Fitting a nanobody to a bacterial DUF86 protein

The surface this nanobody covers on its target, a bacterial DUF86 domain-containing protein, is mostly helical, with a short stretch of loop. It mixes aromatic and aliphatic side chains with acidic ones.

Target: MQLNVDKLLLDVVSACEDMLAFHEGITFDAFLQDKMLQLATERQFEIIGEAIARLSRIDDVRLQKNIPEYRNIIGFRNVIAHGYDVIDQAVLWDFAAHKVPDLLVRVKSYN

Starting nanobody: DVQLQASGGGSVQAGGSLRLSCVASQNIEDFFSMGWYRQVPGSQRERVALILPYLTDYAGSVEGRFTISRDNAKNSIYLQMNNLKPEDSAVYYCRALAPGIYWGQGTQVTVSS

Co-folded model of the target and the binder:
Amino acid sequence: MQLNVDKLLLDVVSACEDMLAFHEGITFDAFLQDKMLQLATERQFEIIGEAIARLSRIDDVRLQKNIPEYRNIIGFRNVIAHGYDVIDQAVLWDFAAHKVPDLLVRVKSYN
Amino acid sequence: DVQLQASGGGSVQAGGSLRLSCVASQNIEDFFSMGWYRQVPGSQRERVALILPYLTDYAGSVEGRFTISRDNAKNSIYLQMNNLKPEDSAVYYCRALAPGIYWGQGTQVTVSS
């Protein structure tokens, strides 16, 4: 049970760290022009959301305490996964630039 | 689910102004984004303006003329449209992106030359 929690937390850490590396030095305008980066960003949010969804089924109490916005994280993954071609790239950028760094800190200090 | 009520459309002469309003049935601080889109018959909806926690973004054709804003206390967003042109004529839609995509009813904007 604890190993399953540790694995899911590691999956989130790895996806967040990859996201930060992908976006290093990238401006909003550059992001809007880079389709491959946009798709990679979507994929990382899907990985994060799936891991958080699985974590919510086995470690709900600590998840709520450490990451109170976790339902929004799962919800965002669901929006991406349903193939909505109308998801604005500005939303992906904003979340990658401002939400992912905070999430990484909380997951690393998960207790 | 989320209900969105858009209003403020109408007819104006070129150079005029209109202010669109969109009221949500829930606390908009929990949404991923909100924005305004427009559509003319036979075309796809196009993004006009988007508001997020840390960013506003505008279509190039409206930048400098339109301003999106948010009032969390009233669960509302607004679109102030200045210096309107005939090409701004369209049905305008409010959209919320939350754990889903929600659209308001369209409000017609007609700009006559």

Every structure here is computed, and every binding outcome is inferred from those models without any measurement. Numbering is sequential along each chain and follows no antibody scheme. Each round makes substitutions in the reference, the best nanobody so far.

Problem: What follows from F to W at position 32 (CDR1), L to V at 50 (CDR2) and L to Y at 97 (CDR3)?

Solution: The trio is predicted to diminish binding. In the reference, F32 sits against target N72, G75, F76 and F95, L50 meets target D88, and L97 meets target V79 and V91. The larger rings may crowd the site, but the variant cannot be placed reliably.

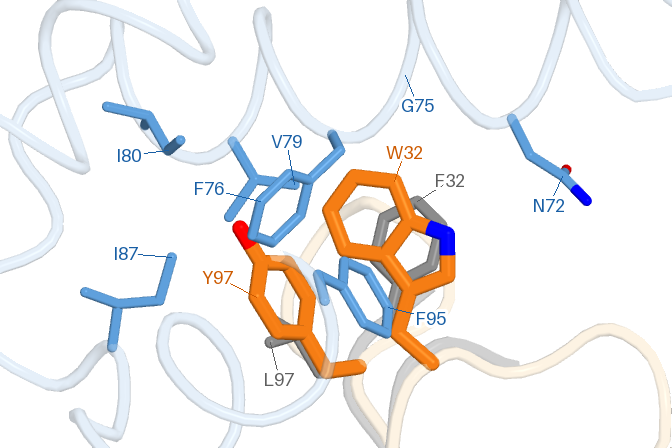
F to W at 32 and L to Y at 97, overlaid on the reference pose near target F76, V79 and F95, with old side chains gray, new ones orange and target residues blue. Only one of the repeated predictions is pictured each time, with dashes for its possible hydrogen bonds; a bond that most other predictions lack is treated as absent in the text.

Problem: What about L to N at position 52 and P to S at 53, both in CDR2, with G to R at 100 in CDR3?

Solution: Predicted binding drops. L52 rests on target A90, V91 and D94, while P53 and G100 only graze target D94 and V79, respectively. No dependable pose emerges to separate the effects.

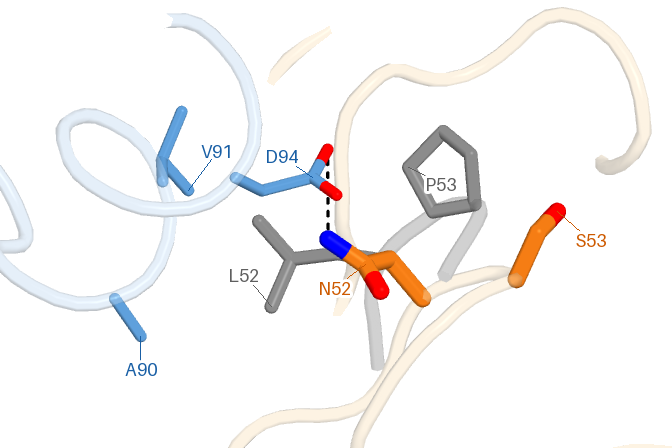
L to N at 52 and P to S at 53, beside target A90, V91 and D94.

Problem: How does L to N at position 52 fare with F to L at 32 and I to Y at 101 (CDR3)?

Solution: This set is also expected to diminish binding. It removes the ring facing target F76 and F95, puts an amide near target V91 and enlarges the residue touching target V86. The new contacts are uncertain.

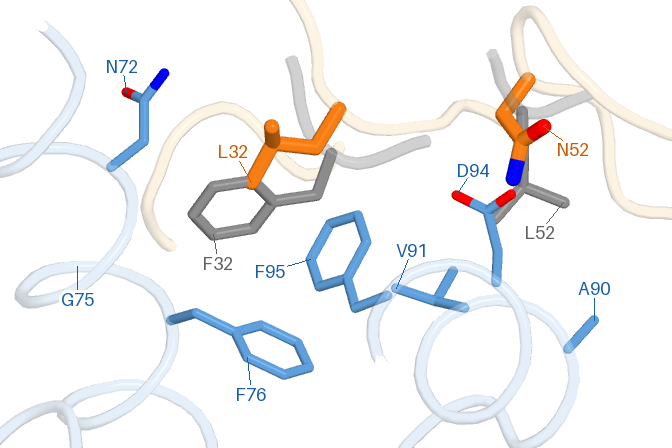
F to L at 32 and L to N at 52, with target F76, V91 and F95.

Problem: What do L to K at position 52 and P to Q at 99 (CDR3) do?

Solution: They diminish predicted binding. Lysine could in principle pair with target D94, but no credible pose supports that. P99 only brushes target G75 and V79, though it may help shape its loop.

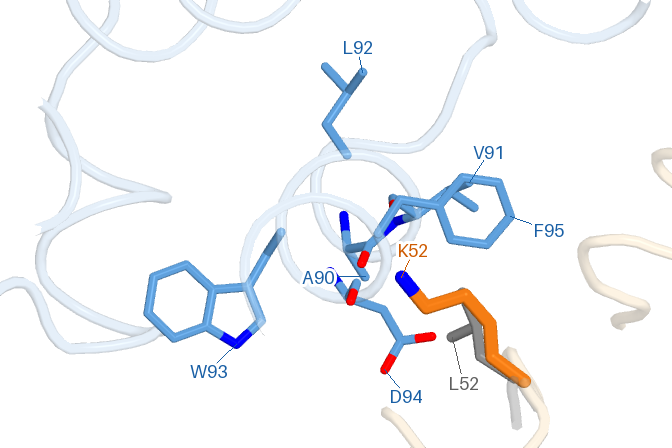
L to K at 52, overlaid on the reference pose near target A90, V91 and D94.

Problem: And L to P at position 55 (CDR2), with I to A at 101?

Solution: Modelled binding weakens, and placement is unreliable. L55 lies against target F28 and A90, and I101 against target V86. Both substitutions trim hydrophobic surface, and proline also constrains the backbone.

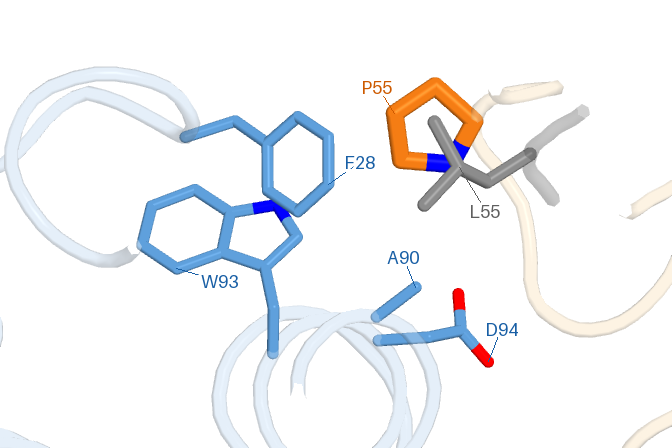
L to P at 55, near target F28, A90 and W93.

Problem: What happens with D to Y at position 30, in CDR1?

Solution: Predicted binding is essentially unchanged, and the reference stays. Both side chains merely skim target N72, suggesting the ring finds little to grip.

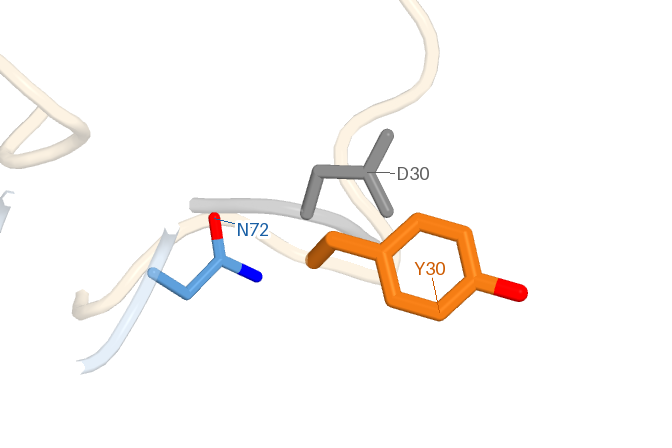
D to Y at 30, beside target N72.

Problem: What does I to G at position 101 do alone?

Solution: It is predicted to diminish binding. Glycine has no side chain to offer target V86 and may loosen CDR3, either of which could explain the lack of a trustworthy pose.

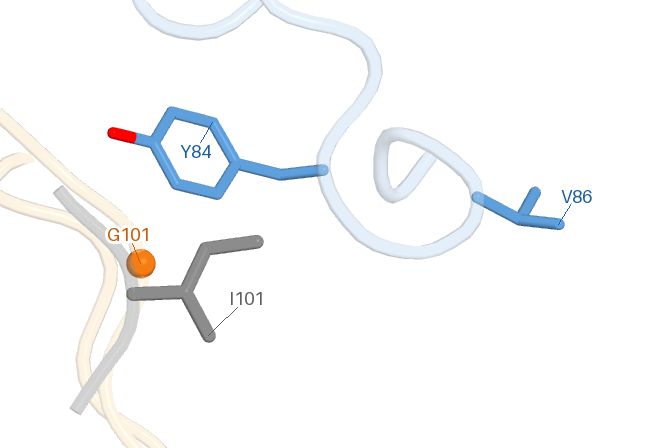
I to G at 101, near target Y84 and V86.

Problem: How about L to A at position 52?

Solution: This is predicted to boost binding and becomes the reference. A52 keeps target D94 but gives up A90 and V91. Its neighbors gain: L50 reaches target V91, P53 meets target F95, and Y54 forms a backbone hydrogen bond with target D94. The smaller side chain probably lets CDR2 settle closer to the helix.

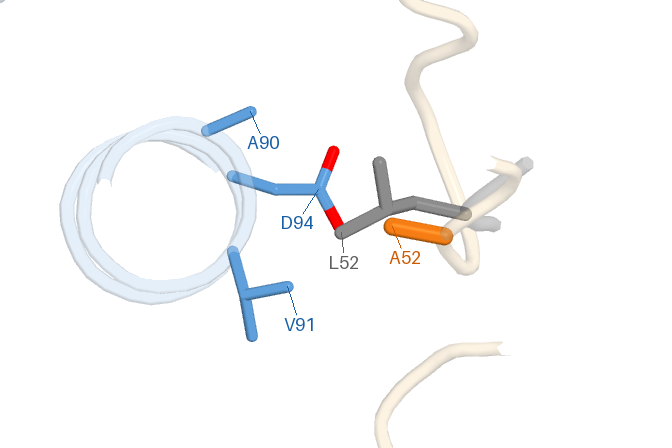
L to A at 52, facing target A90, V91 and D94.

Problem: What comes of D to N at position 30?

Solution: Computed binding holds about level, so the reference stands. Contact with target N72 remains marginal, and the charge seems unimportant.

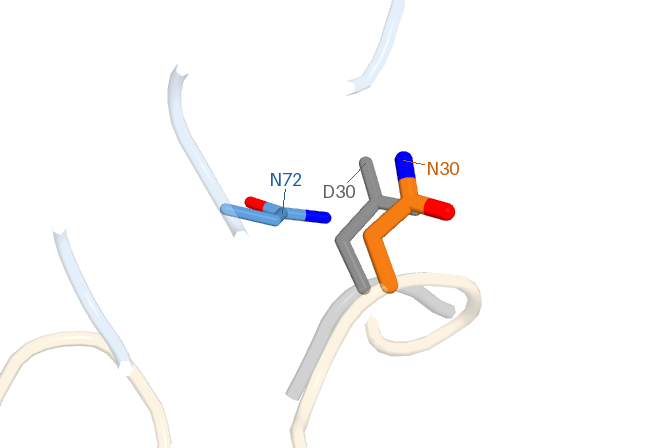
D to N at 30, beside target N72.

Problem: What if D to N at position 30 comes with L to G at 55 and G to A at 100?

Solution: Predicted binding falls sharply, leaving no reliable pose. N30 was neutral alone, which points toward the other two. L55 now touches target F28, A90 and D94, with a backbone hydrogen bond to D94, so it has more to lose than G100 at the edge of target V79.

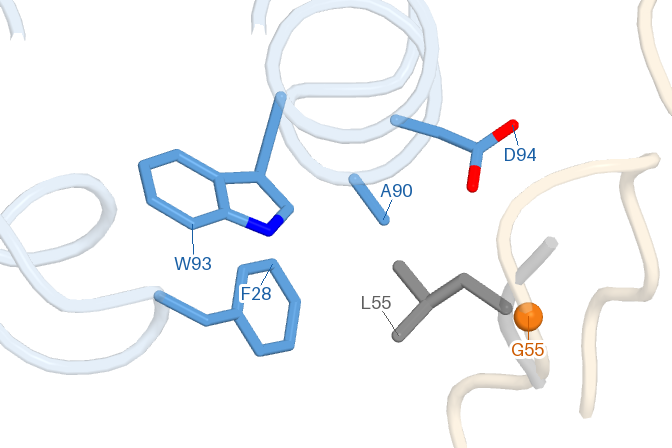
L to G at 55, overlaid on the reference pose near target F28, A90 and D94.

Problem: How do Y to H at position 54 (CDR2), L to G at 55 and P to N at 99 fare?

Solution: They are predicted to diminish binding greatly. Y54 lies on target D94 and H98, so two adjacent anchors shrink together. G55 is shared with the previous round, making it a suspect, but the unresolved pose settles nothing.

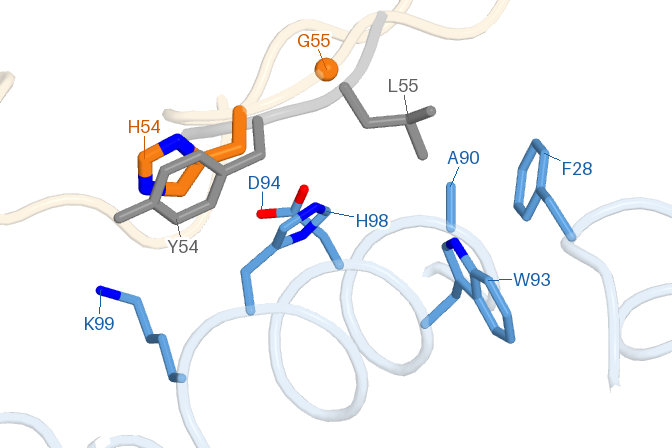
Y to H at 54 and L to G at 55, overlaid on the reference pose near target F28, D94 and H98.

Problem: What results from D to N at position 30, F to Y at 32 and P to E at 99?

Solution: The combination boosts predicted binding, and all three enter the reference. Y32 retains the ring's contacts and adds hydrogen bonds to the backbone of target N72 and F76. N30 and E99 barely reach the target. The added hydroxyl is a plausible cause, though it is not tested alone.

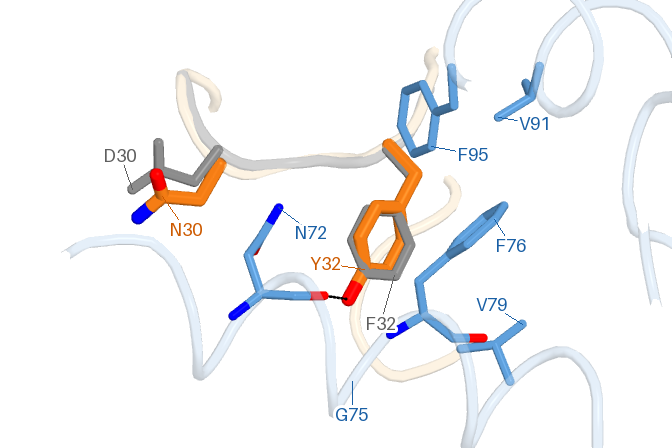
F to Y at 32 and D to N at 30, with target N72, G75, F76 and F95.

Problem: What about Y to V at position 32 with A to R at 52?

Solution: A large loss of binding is predicted, with no convincing placement. Valine lacks the ring and hydroxyl that engage target N72 and F76, and arginine brings bulk beside target D94, where trimming helped.

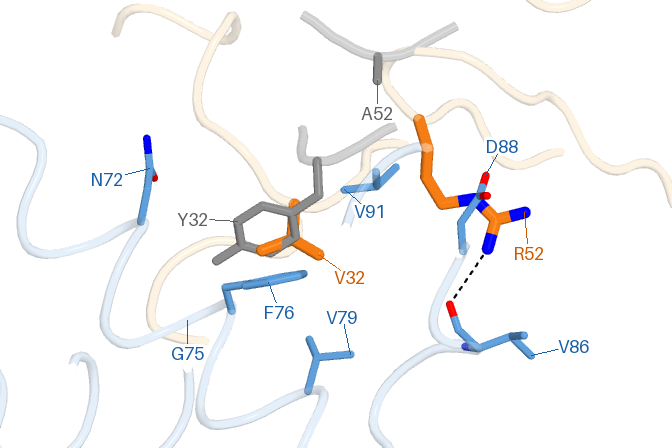
Y to V at 32 and A to R at 52, with target N72, F76, D88 and V91.

Problem: What do L to M at position 55 and R to H at 95 (CDR3) bring?

Solution: Together they are predicted to boost binding, and both join the reference. Flexible M55 keeps leucine's contacts and also reaches target W93. H95 gives up the salt bridge to target D88 and has no lasting contact. Better hydrophobic packing may outweigh that loss, but neither substitution is isolated.

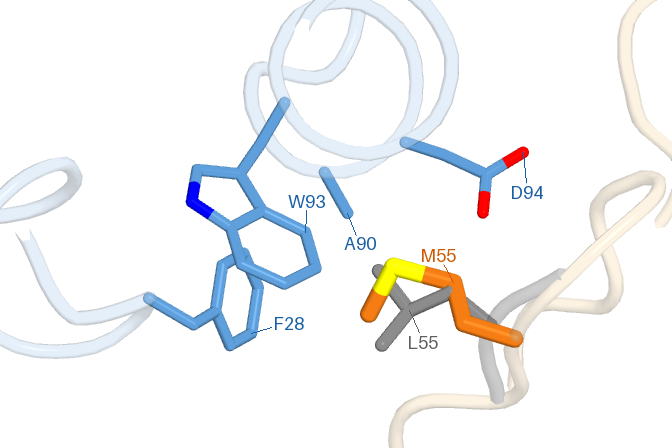
L to M at 55, against target F28, A90, W93 and D94.

Problem: How do Y to R at positions 32 and 54 fare with I to F at 101?

Solution: Expected binding drops steeply, and the pose is undetermined. Charged chains replace the rings on target F76 and F95 and on target D94, H98 and K99, where they may fit poorly. I101 by now has no persistent target contact.

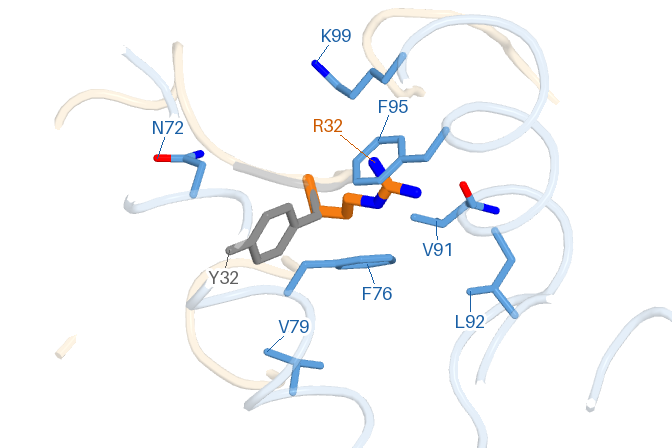
Y to R at 32, overlaid on the reference pose near target N72, F76 and F95.

Problem: What follows from P to E at position 53 and D to S at 57, both in CDR2?

Solution: The pair is predicted to diminish binding greatly. E53 trades proline's packing on target F95 and K99 for a salt bridge to K99 and a backbone hydrogen bond to target D94. S57 still touches target F28. Binder Y37 and L97 gain contacts, while N30 loses a hydrogen bond to target N72 and M55 leaves target A90. These exchanges do not clearly explain so large a drop.

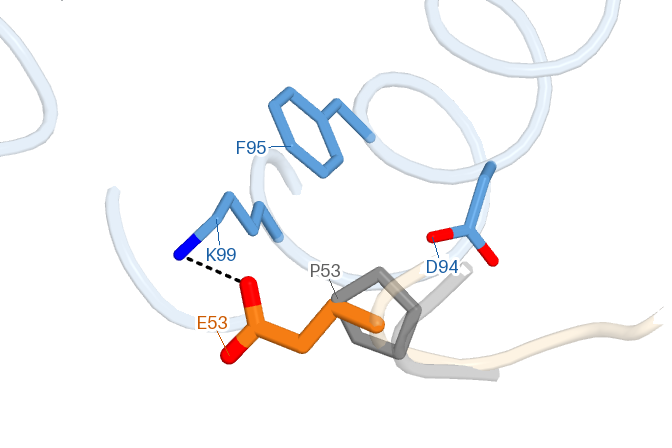
P to E at 53, near target D94, F95 and K99.

Problem: What does Y to T at position 32 do alone?

Solution: It strongly diminishes predicted binding. T32 still touches target F76 and F95 but loses N72, G75 and both hydrogen bonds. Despite gains at L50, D57 and L97, P53 leaves target F95 and K99, and M55 loses its hydrogen bond to target D94. A hydroxyl apparently needs the ring's reach here.

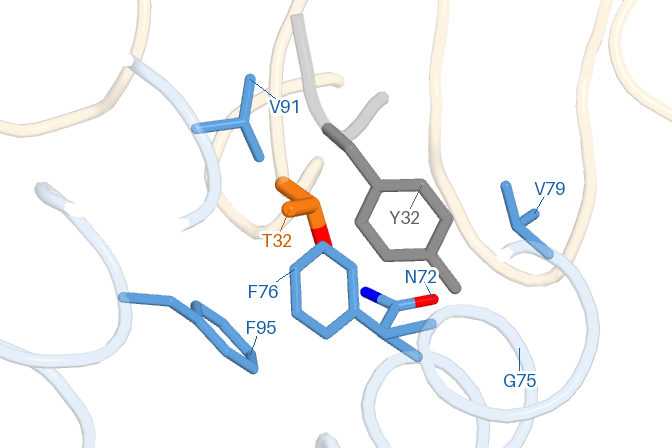
Y to T at 32, with target N72, G75, F76 and F95.

The best design is the reference from round 14, carrying N30, Y32, A52, M55, H95 and E99. It is predicted to bind far better than the start, with a confidently modelled interface.

Final nanobody: DVQLQASGGGSVQAGGSLRLSCVASQNIENFYSMGWYRQVPGSQRERVALIAPYMTDYAGSVEGRFTISRDNAKNSIYLQMNNLKPEDSAVYYCHALAEGIYWGQGTQVTVSS

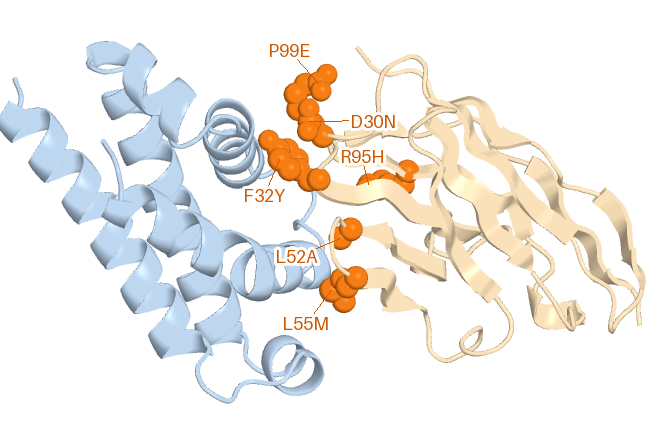
The final complex, with the target pale blue, the nanobody pale orange and side chains that differ from the start as orange spheres.

The predictions favor an interface carried by binder position 32 and CDR2. Tyrosine at 32 covers target F76 and F95 while bonding to the target backbone. Around target D94, they favor small alanine at 52, proline at 53, tyrosine at 54 and a long hydrophobic side chain at 55 that reaches target F28 and W93. In support, framework R47 pairs with target D88, and L97 lies on target V79 and I87. Position 30 appears tolerant.

The models argue against threonine at 32 and, on the starting design, glycine at 101. From combined substitutions only, they also discourage other replacements for tyrosine at 32, long charged residues at 52, and glycine or proline at 55. A new salt bridge is no guarantee of better predicted binding on this surface.